The target is the type III secretion chaperone SycN, from a Gammaproteobacteria bacterium: MIEPGPDWWRAALADFGAGLGFADARAWTGDVLNLAVEEGKYLIDVERTGETVVLAVLRRAPVAEVEAKARLLLRATGFEHDHPFFLQAGLKGADVLVLAARVERAQSRGLFDALGLILGIYADMGL

The starting binder is a nanobody, numbered sequentially like the target: QVQLQESGGGLVQAGGSLRLSCAASGITGPIATMAWYRQTPGKQRERIAIITFSGSPSYVDSVKGRFTISRDDAKNTMYLQMNSLIPEDTAVYYCNLLIIRRLNPDPFWGRGTQVTVSS

Co-folded model of the target and the binder:
């Protein structure tokens, strides 16, 4: 049996879904949301643990380019950028880039902002 | 179809100010981010300011405190107020929008506007 999430979490999911334009986002429940973009372009994972939310976007890169792309992600998330969310870059396996935002409860109404920032970073590197 | 029109570029003396505008038309979904980039010959294009859907701005260190990004959603227009200009700010400035439609990011670019700061 899935417990309903706290009110702040349900509000955060509703805002996120509204930003994405999904009419049925109010039906989203549980602590984990996985959204796959058709054609395998990227996967959006959203997970709440207590009062912390991690929004991650996973994107496959060609193996020949993955090291260079990972270095670009590290620069984009580095200390010289004043991002509104704490961003972390990573690599899963040989060729999956990961860019994640850590979103605390106080910022939870801004999940769509975090997604936009992450997707913008990928778009800058041609992804 | 989304179209972007930059304006406000030109020649200015060091220490002066300019305000760039980027007017968007044909918008078909929420604008996730709006950003300004600049590029000088022989260098990589650099994002210098970005503002989120909710209006949270951020900047690279080289312009922080001197430049201010803003958006006017009623006019679908983004602005860059550039103060205390120095010759190193000379570049072509591009506006950029990111629209997310059904989970797909869709970036749009302006054609650029020249800013020249004379000493």
């Amino acid at each position: 049996m899935i417990e309903p999430g706290p009110d702040w979490w349900r509000a955060a999911l509703a805002d996120f879904g509204a930003g994405l334009g999904f009419a049925d986002a109010r039906a989203w429940t549980g602590d984990v949301l996985n959204l796959a973009v058709e054609e395998g372009k990227y996967l959006i994972d959203v997970e709440r643990t207590g009062e912390t939310v991690v929004l991650a976007v996973l994107r496959r890169a060609p193996v020949a380019e993955v090291e260079a792309k990972a270095r670009l992600l590290l620069r984009a998330t580095g200390f010289e950028h004043d991002h509104p969310f704490f961003l972390q870059a990573g690599l899963k396996g040989a060729d999956v880039l990961v860019l994640a935002a850590r979103v605390e409860r106080a910022q939870s109404r801004g999940l769509f902002d975090a997604l936009g920032l992450i997707l913008g970073i990928y778009a800058d590197m041609g992804l | 179809q989304v179209q972007l029109q930059e304006s406000g570029g030109g020649l200015v003396q060091a220490g002066g100010s300019l305000r760039l505008s980027c007017a968007a038309s044909g918008i078909t979904g929420p604008i996730a981010t709006m950003a300004w980039y600049r590029q000088t010959p022989g260098k990589q294009r650099e994002r210098i300011a970005i503002i989120t859907f909710s209006g949270s701005p951020s900047y690279v260190d080289s312009v922080k405190g001197r430049f201010t990004i803003s958006r006017d959603d009623a006019k679908n227009t983004m602005y860059l107020q550039m103060n205390s200009l120095i010759p190193e700010d000379t570049a072509v400035y591009y506006c950029n929008l990111l629209i997310i439609r059904r989970l797909n990011p869709d970036p749009f670019w302006g054609r650029g506007t020249q800013v020249t700061v004379s000493s």

Every structure and binding effect here, however believable, is a prediction and not a measurement.

Would you expect T33L/S58G/R102G/N104R to loosen this binder's hold on the target? No, the predicted hold tightens. In CDR3, Arg104 forms a salt bridge with the target's Glu38, while CDR1's Leu33 covers target Gly116 and Leu117, as threonine did. Gly58 in CDR2 gives up a hydrogen bond to target Asp82, but the binder's Tyr59 and Asp61 gain backbone bonds to Asp82 and Glu80. No single edit can be credited, and all four carry forward as the reference, the best design so far.

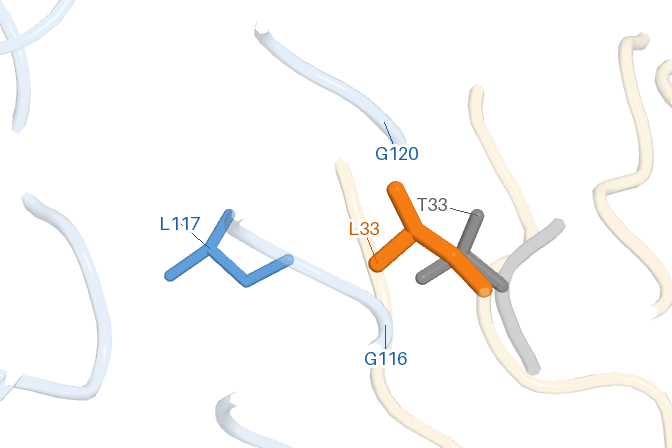
T33L beside target Gly116, Leu117 and Gly120, with the old side chain gray, the new one orange and the target blue. Here and below, any dashes link polar atoms that lie close in one sampled model; the description keeps to bonds found in a majority of the models.

What would you expect P30Y/T52N/Y59R/L103N to do to the strength of binding? Probably weaken it greatly, as the prediction settles on no reliable pose. The reference's Leu103 lies against target Leu20, Phe22, Leu35 and Val37, a greasy patch ill suited to asparagine, though any of the edits could be responsible.

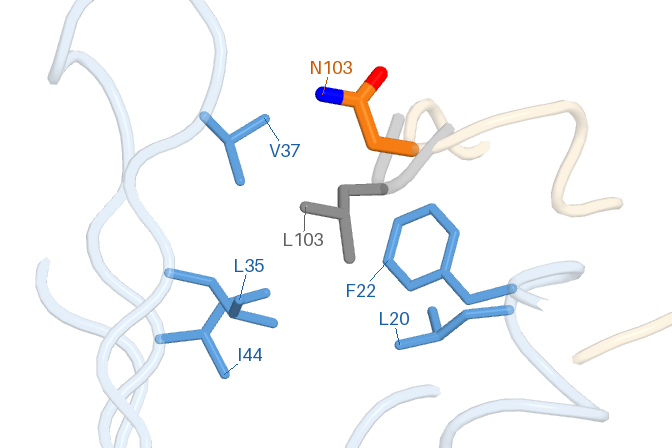
L103N, laid onto the reference's pose, near target Leu20, Phe22, Leu35 and Val37.

How is the thermodynamic favourability of binding affected by A32P/T52W/Y59S/G102A? It is predicted to fall steeply, again without a dependable pose. Thr52 in CDR2 hydrogen-bonds to the target's Asp113, and replacing its small hydroxyl side chain with bulky tryptophan is one possible cause.

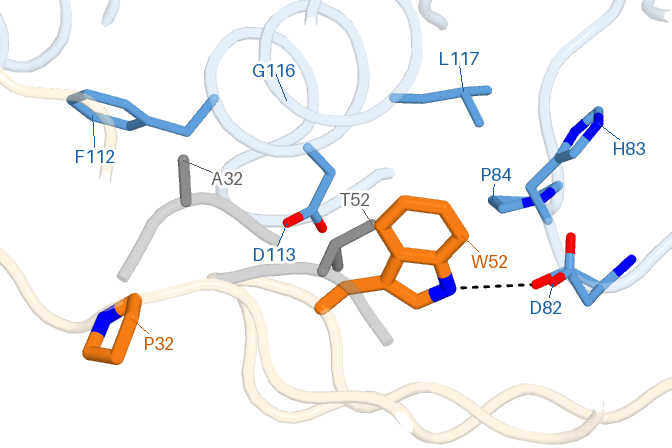
T52W and A32P near target Phe112, Asp113, Gly116 and Leu117.

Were the binder to carry G58P/I100Q, how would it fare? Likely far worse than the reference, with no trustworthy placement on the target. Glutamine puts a polar amide where CDR3's Ile100 meets the target's hydrophobic Phe112, Leu115 and Leu119. Proline may also strain CDR2 next to Tyr59's backbone bond.

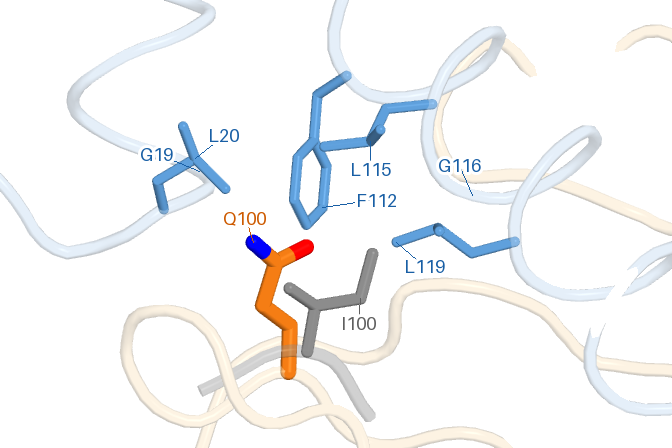
I100Q, laid onto the reference's pose, near target Phe112, Leu115 and Leu119.

After F53I, does the binder bind more or less avidly? Less avidly, the prediction suggests. Phe53 in CDR2 rests against target Phe112 and makes a backbone hydrogen bond to Asp113, whereas isoleucine only grazes both. The binder's Arg47 gains a salt bridge with target Asp124, but that apparently cannot replace the fit of ring against ring.

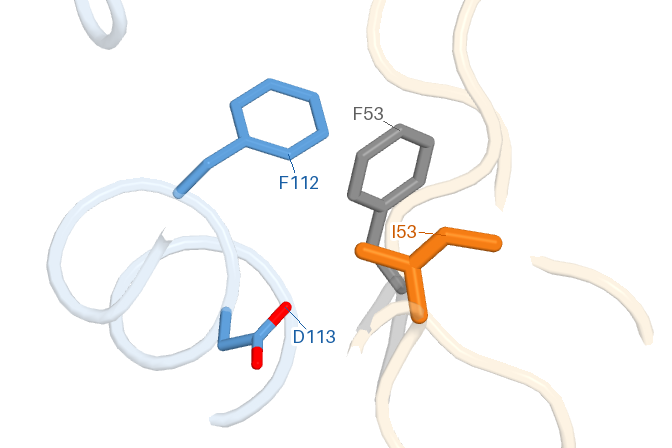
F53I beside target Phe112 and Asp113.

True or false: P107V would outperform the reference in binding. True, it is predicted to, and the edit is kept. Proline at this CDR3 position has no lasting contact, and valine merely brushes target Ala123, which explains little. The benefit may be indirect: the binder's Arg47 now bonds to the backbone of target Gly120, and its Phe53 and Ser54 reach target Arg109.

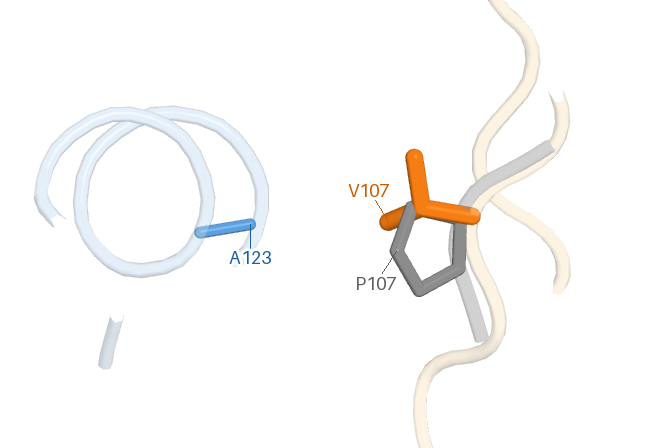
P107V beside target Ala123.

Would you expect A32P alone to loosen the hold? No, the computed hold is about the same, so the reference stands. Proline in CDR1 leans on target Phe112 as alanine does, while the binder's Ile100 trades Phe112 for Leu20. This edit alone is therefore unlikely to explain the earlier collapse that included it.

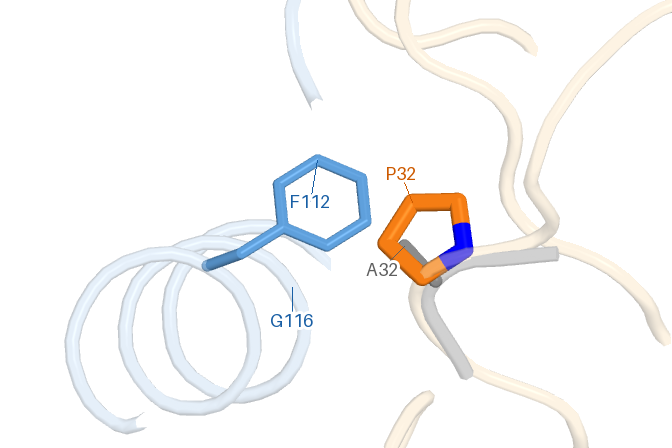
A32P beside target Phe112 and Gly116.

What should P30S do to the strength of binding, if anything? Probably next to nothing, by prediction, and it is not kept. Serine in CDR1 retains proline's contact with target Phe112 and adds a hydrogen bond to the backbone of Gly19. Elsewhere, gains at target Val37 and Glu38 come with losses at Arg109 and Leu35, and these may cancel.

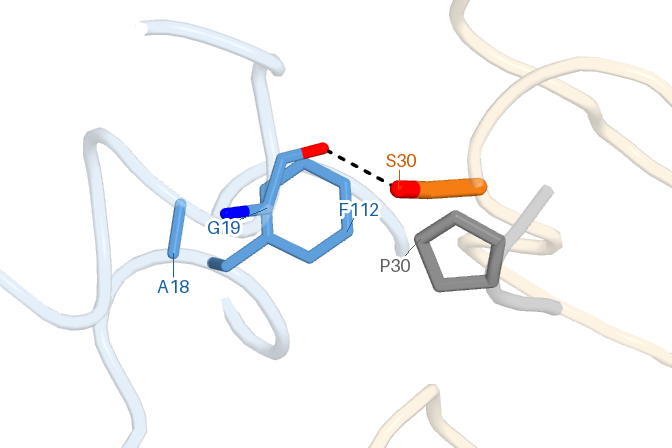
P30S beside target Ala18, Gly19 and Phe112.

How does the favourability of binding respond to G58E/Y59Q/L98R/L103T? It drops sharply in the model, and no convincing pose emerges. Arginine puts a charge where CDR3's Leu98 touches target Leu119, threonine shortens the reach of position 103 into its hydrophobic patch, and Glu58 would sit near the target's like-charged Asp82. Any of these could contribute.

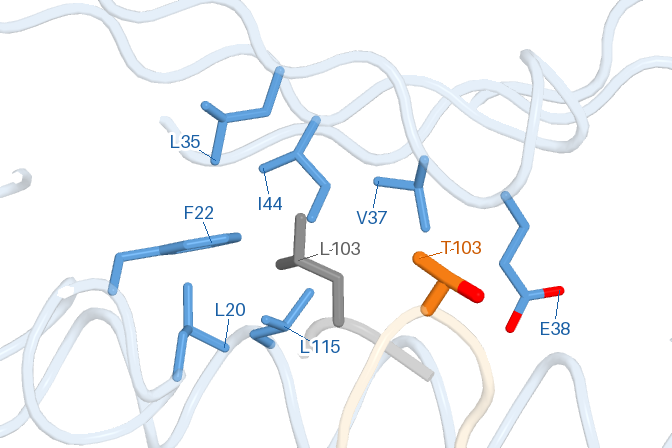
L103T, laid onto the reference's pose, near target Leu20, Phe22, Leu35 and Val37.

Were the binder to carry S56L/P105L, how would it compare? It is predicted to do better, and becomes the reference. In CDR2, Ser56 touches only target Pro84, while leucine also reaches Phe85 and Asp113. In CDR3, Leu105 keeps proline's contacts with target Tyr42 and Leu119 and adds a backbone hydrogen bond to Glu38, plausibly using the amide hydrogen that proline lacks. Either edit or both may matter.

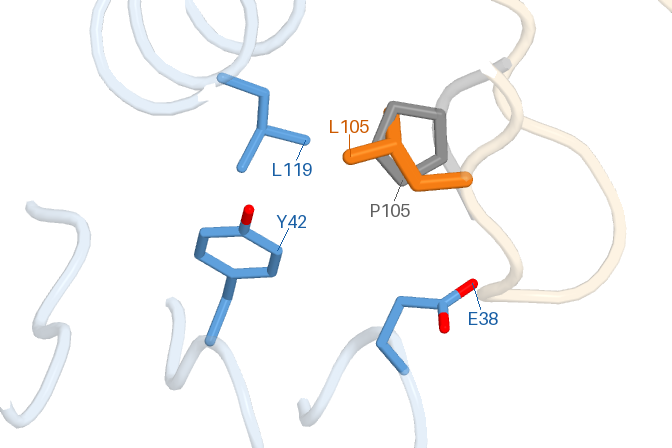
P105L beside target Glu38, Tyr42 and Leu119.

After P30T/L33T/L98Y/I100L, is binding more or less avid? Much less, judging by the prediction. The binder's Thr33 loses target Leu117, Leu100 loses Leu115, and Tyr98 leaves Leu119 for Gly120 and Ala123. Thr30 gains a bond to target Gly19, but the thinner cover over these three helix leucines probably outweighs it.

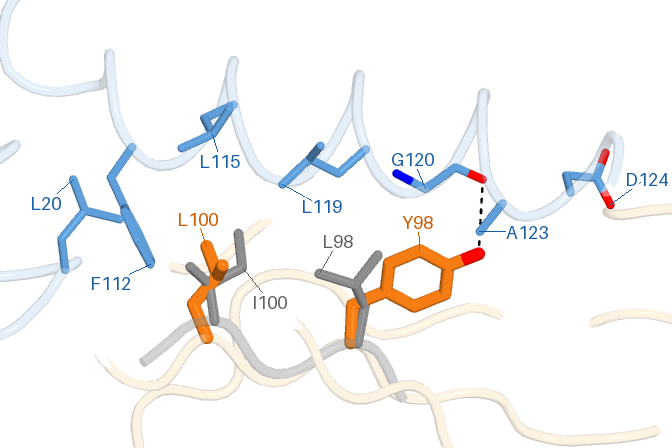
I100L and L98Y near target Phe112, Leu115, Leu119, Gly120 and Ala123.

True or false: F53L/L103N/R104L/V107G would outperform the reference. False, it is predicted to underperform. The binder's Asn103 keeps a backbone bond to target Glu38 but loses leucine's contacts with Phe22 and Val37, a plausible cost, and Gly107 no longer brushes Ala123. Leu53 preserves phenylalanine's contacts, and Arg104 only skims Glu38 in this reference, so its replacement removes little visible contact.

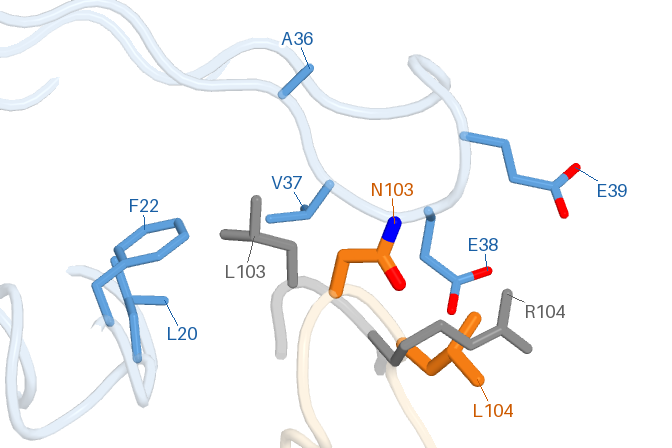
L103N and R104L near target Phe22, Val37, Glu38 and Glu39.

Would you expect T52I/F53I/L98Y/L105K to loosen the hold? Yes, the modelled hold loosens drastically, leaving no credible pose. The binder's Ile52 lacks the hydroxyl that bonds to target Asp113, Lys105 brings a charge toward Tyr42 and Leu119, and F53I has already lost ground alone. Their shares cannot be separated.

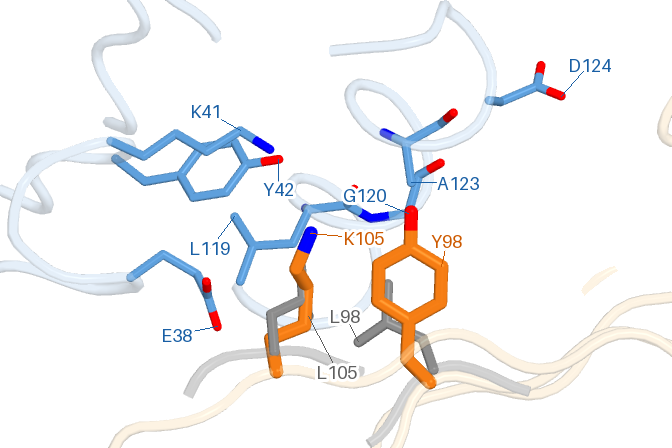
L105K and L98Y, laid onto the reference's pose, near target Glu38, Tyr42, Leu119 and Ala123.

What might F53I/S54D/L56W/G102N do to the strength of binding? It is expected to weaken it severely. The binder's Ser54 hydrogen-bonds to target Asp113, and aspartate replaces those bonds with a probably repulsive like charge. Trp56 keeps only target Pro84, and Asn102 loses the backbone bond that glycine now makes to target Leu20. Ile53 holds its contacts this time.

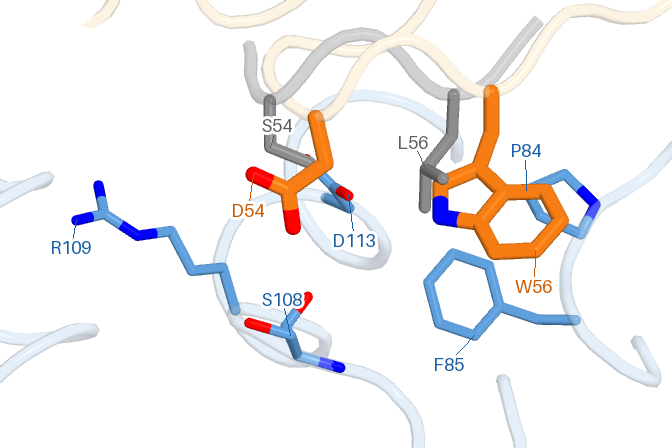
L56W and S54D near target Pro84, Phe85, Arg109 and Asp113.

How is the favourability of binding affected by L105F? It is essentially unaffected in the model, so leucine stays. Phenylalanine retains the contacts with target Glu38, Tyr42 and Leu119, including the backbone bond, and adds Val37. The site seems to accept a larger hydrophobic group without rewarding it.

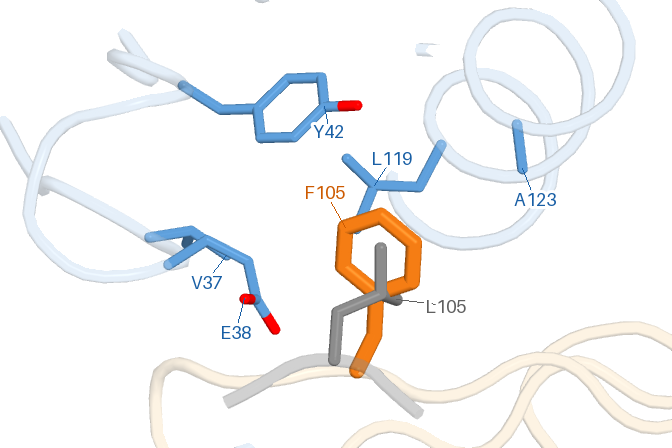
L105F beside target Val37, Glu38, Tyr42 and Leu119.

The best design overall carries T33L/S56L/S58G/R102G/N104R/P105L/P107V and is predicted to bind far better than the start, with a confidently modelled interface: QVQLQESGGGLVQAGGSLRLSCAASGITGPIALMAWYRQTPGKQRERIAIITFSGLPGYVDSVKGRFTISRDDAKNTMYLQMNSLIPEDTAVYYCNLLIIRGLRLDVFWGRGTQVTVSS

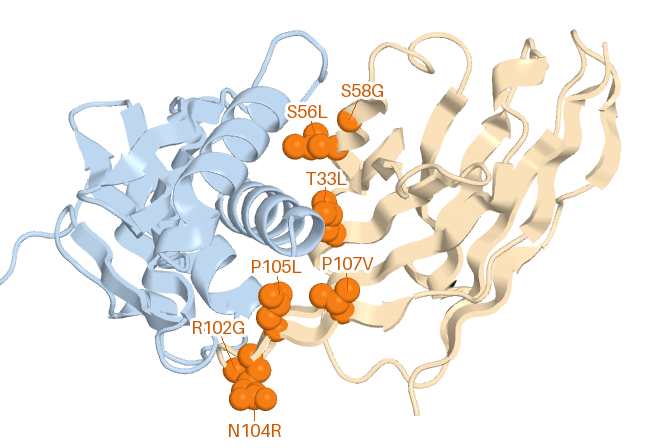
The final complex, with the target pale blue, the binder pale orange and the side chains that differ from the start as orange spheres.

The predictions favour hydrophobic cover along the target's helix from Phe112 to Leu119, supplied by the binder's Leu33, Phe53, Leu98 and Ile100. On either side, they favour binder Leu56 over target Pro84 and Phe85, Leu103 on Phe22 and Val37, and leucine or phenylalanine at 105 against Tyr42 and Leu119. Valine beats proline at binder position 107, while positions 30 and 32 tolerate the small swaps tried alone.

The target's acidic residues appear to want hydrogen-bond partners: small hydroxyl side chains at binder positions 52 and 54 for Asp113, Tyr37 for Asp124, and backbone bonds for Glu38, Glu80 and Asp82. The predictions discourage isoleucine at binder position 53 and, on evidence from combined edits only, an acid beside Asp113, bulk at 52, and polar or charged side chains at 98, 100, 103 and 105.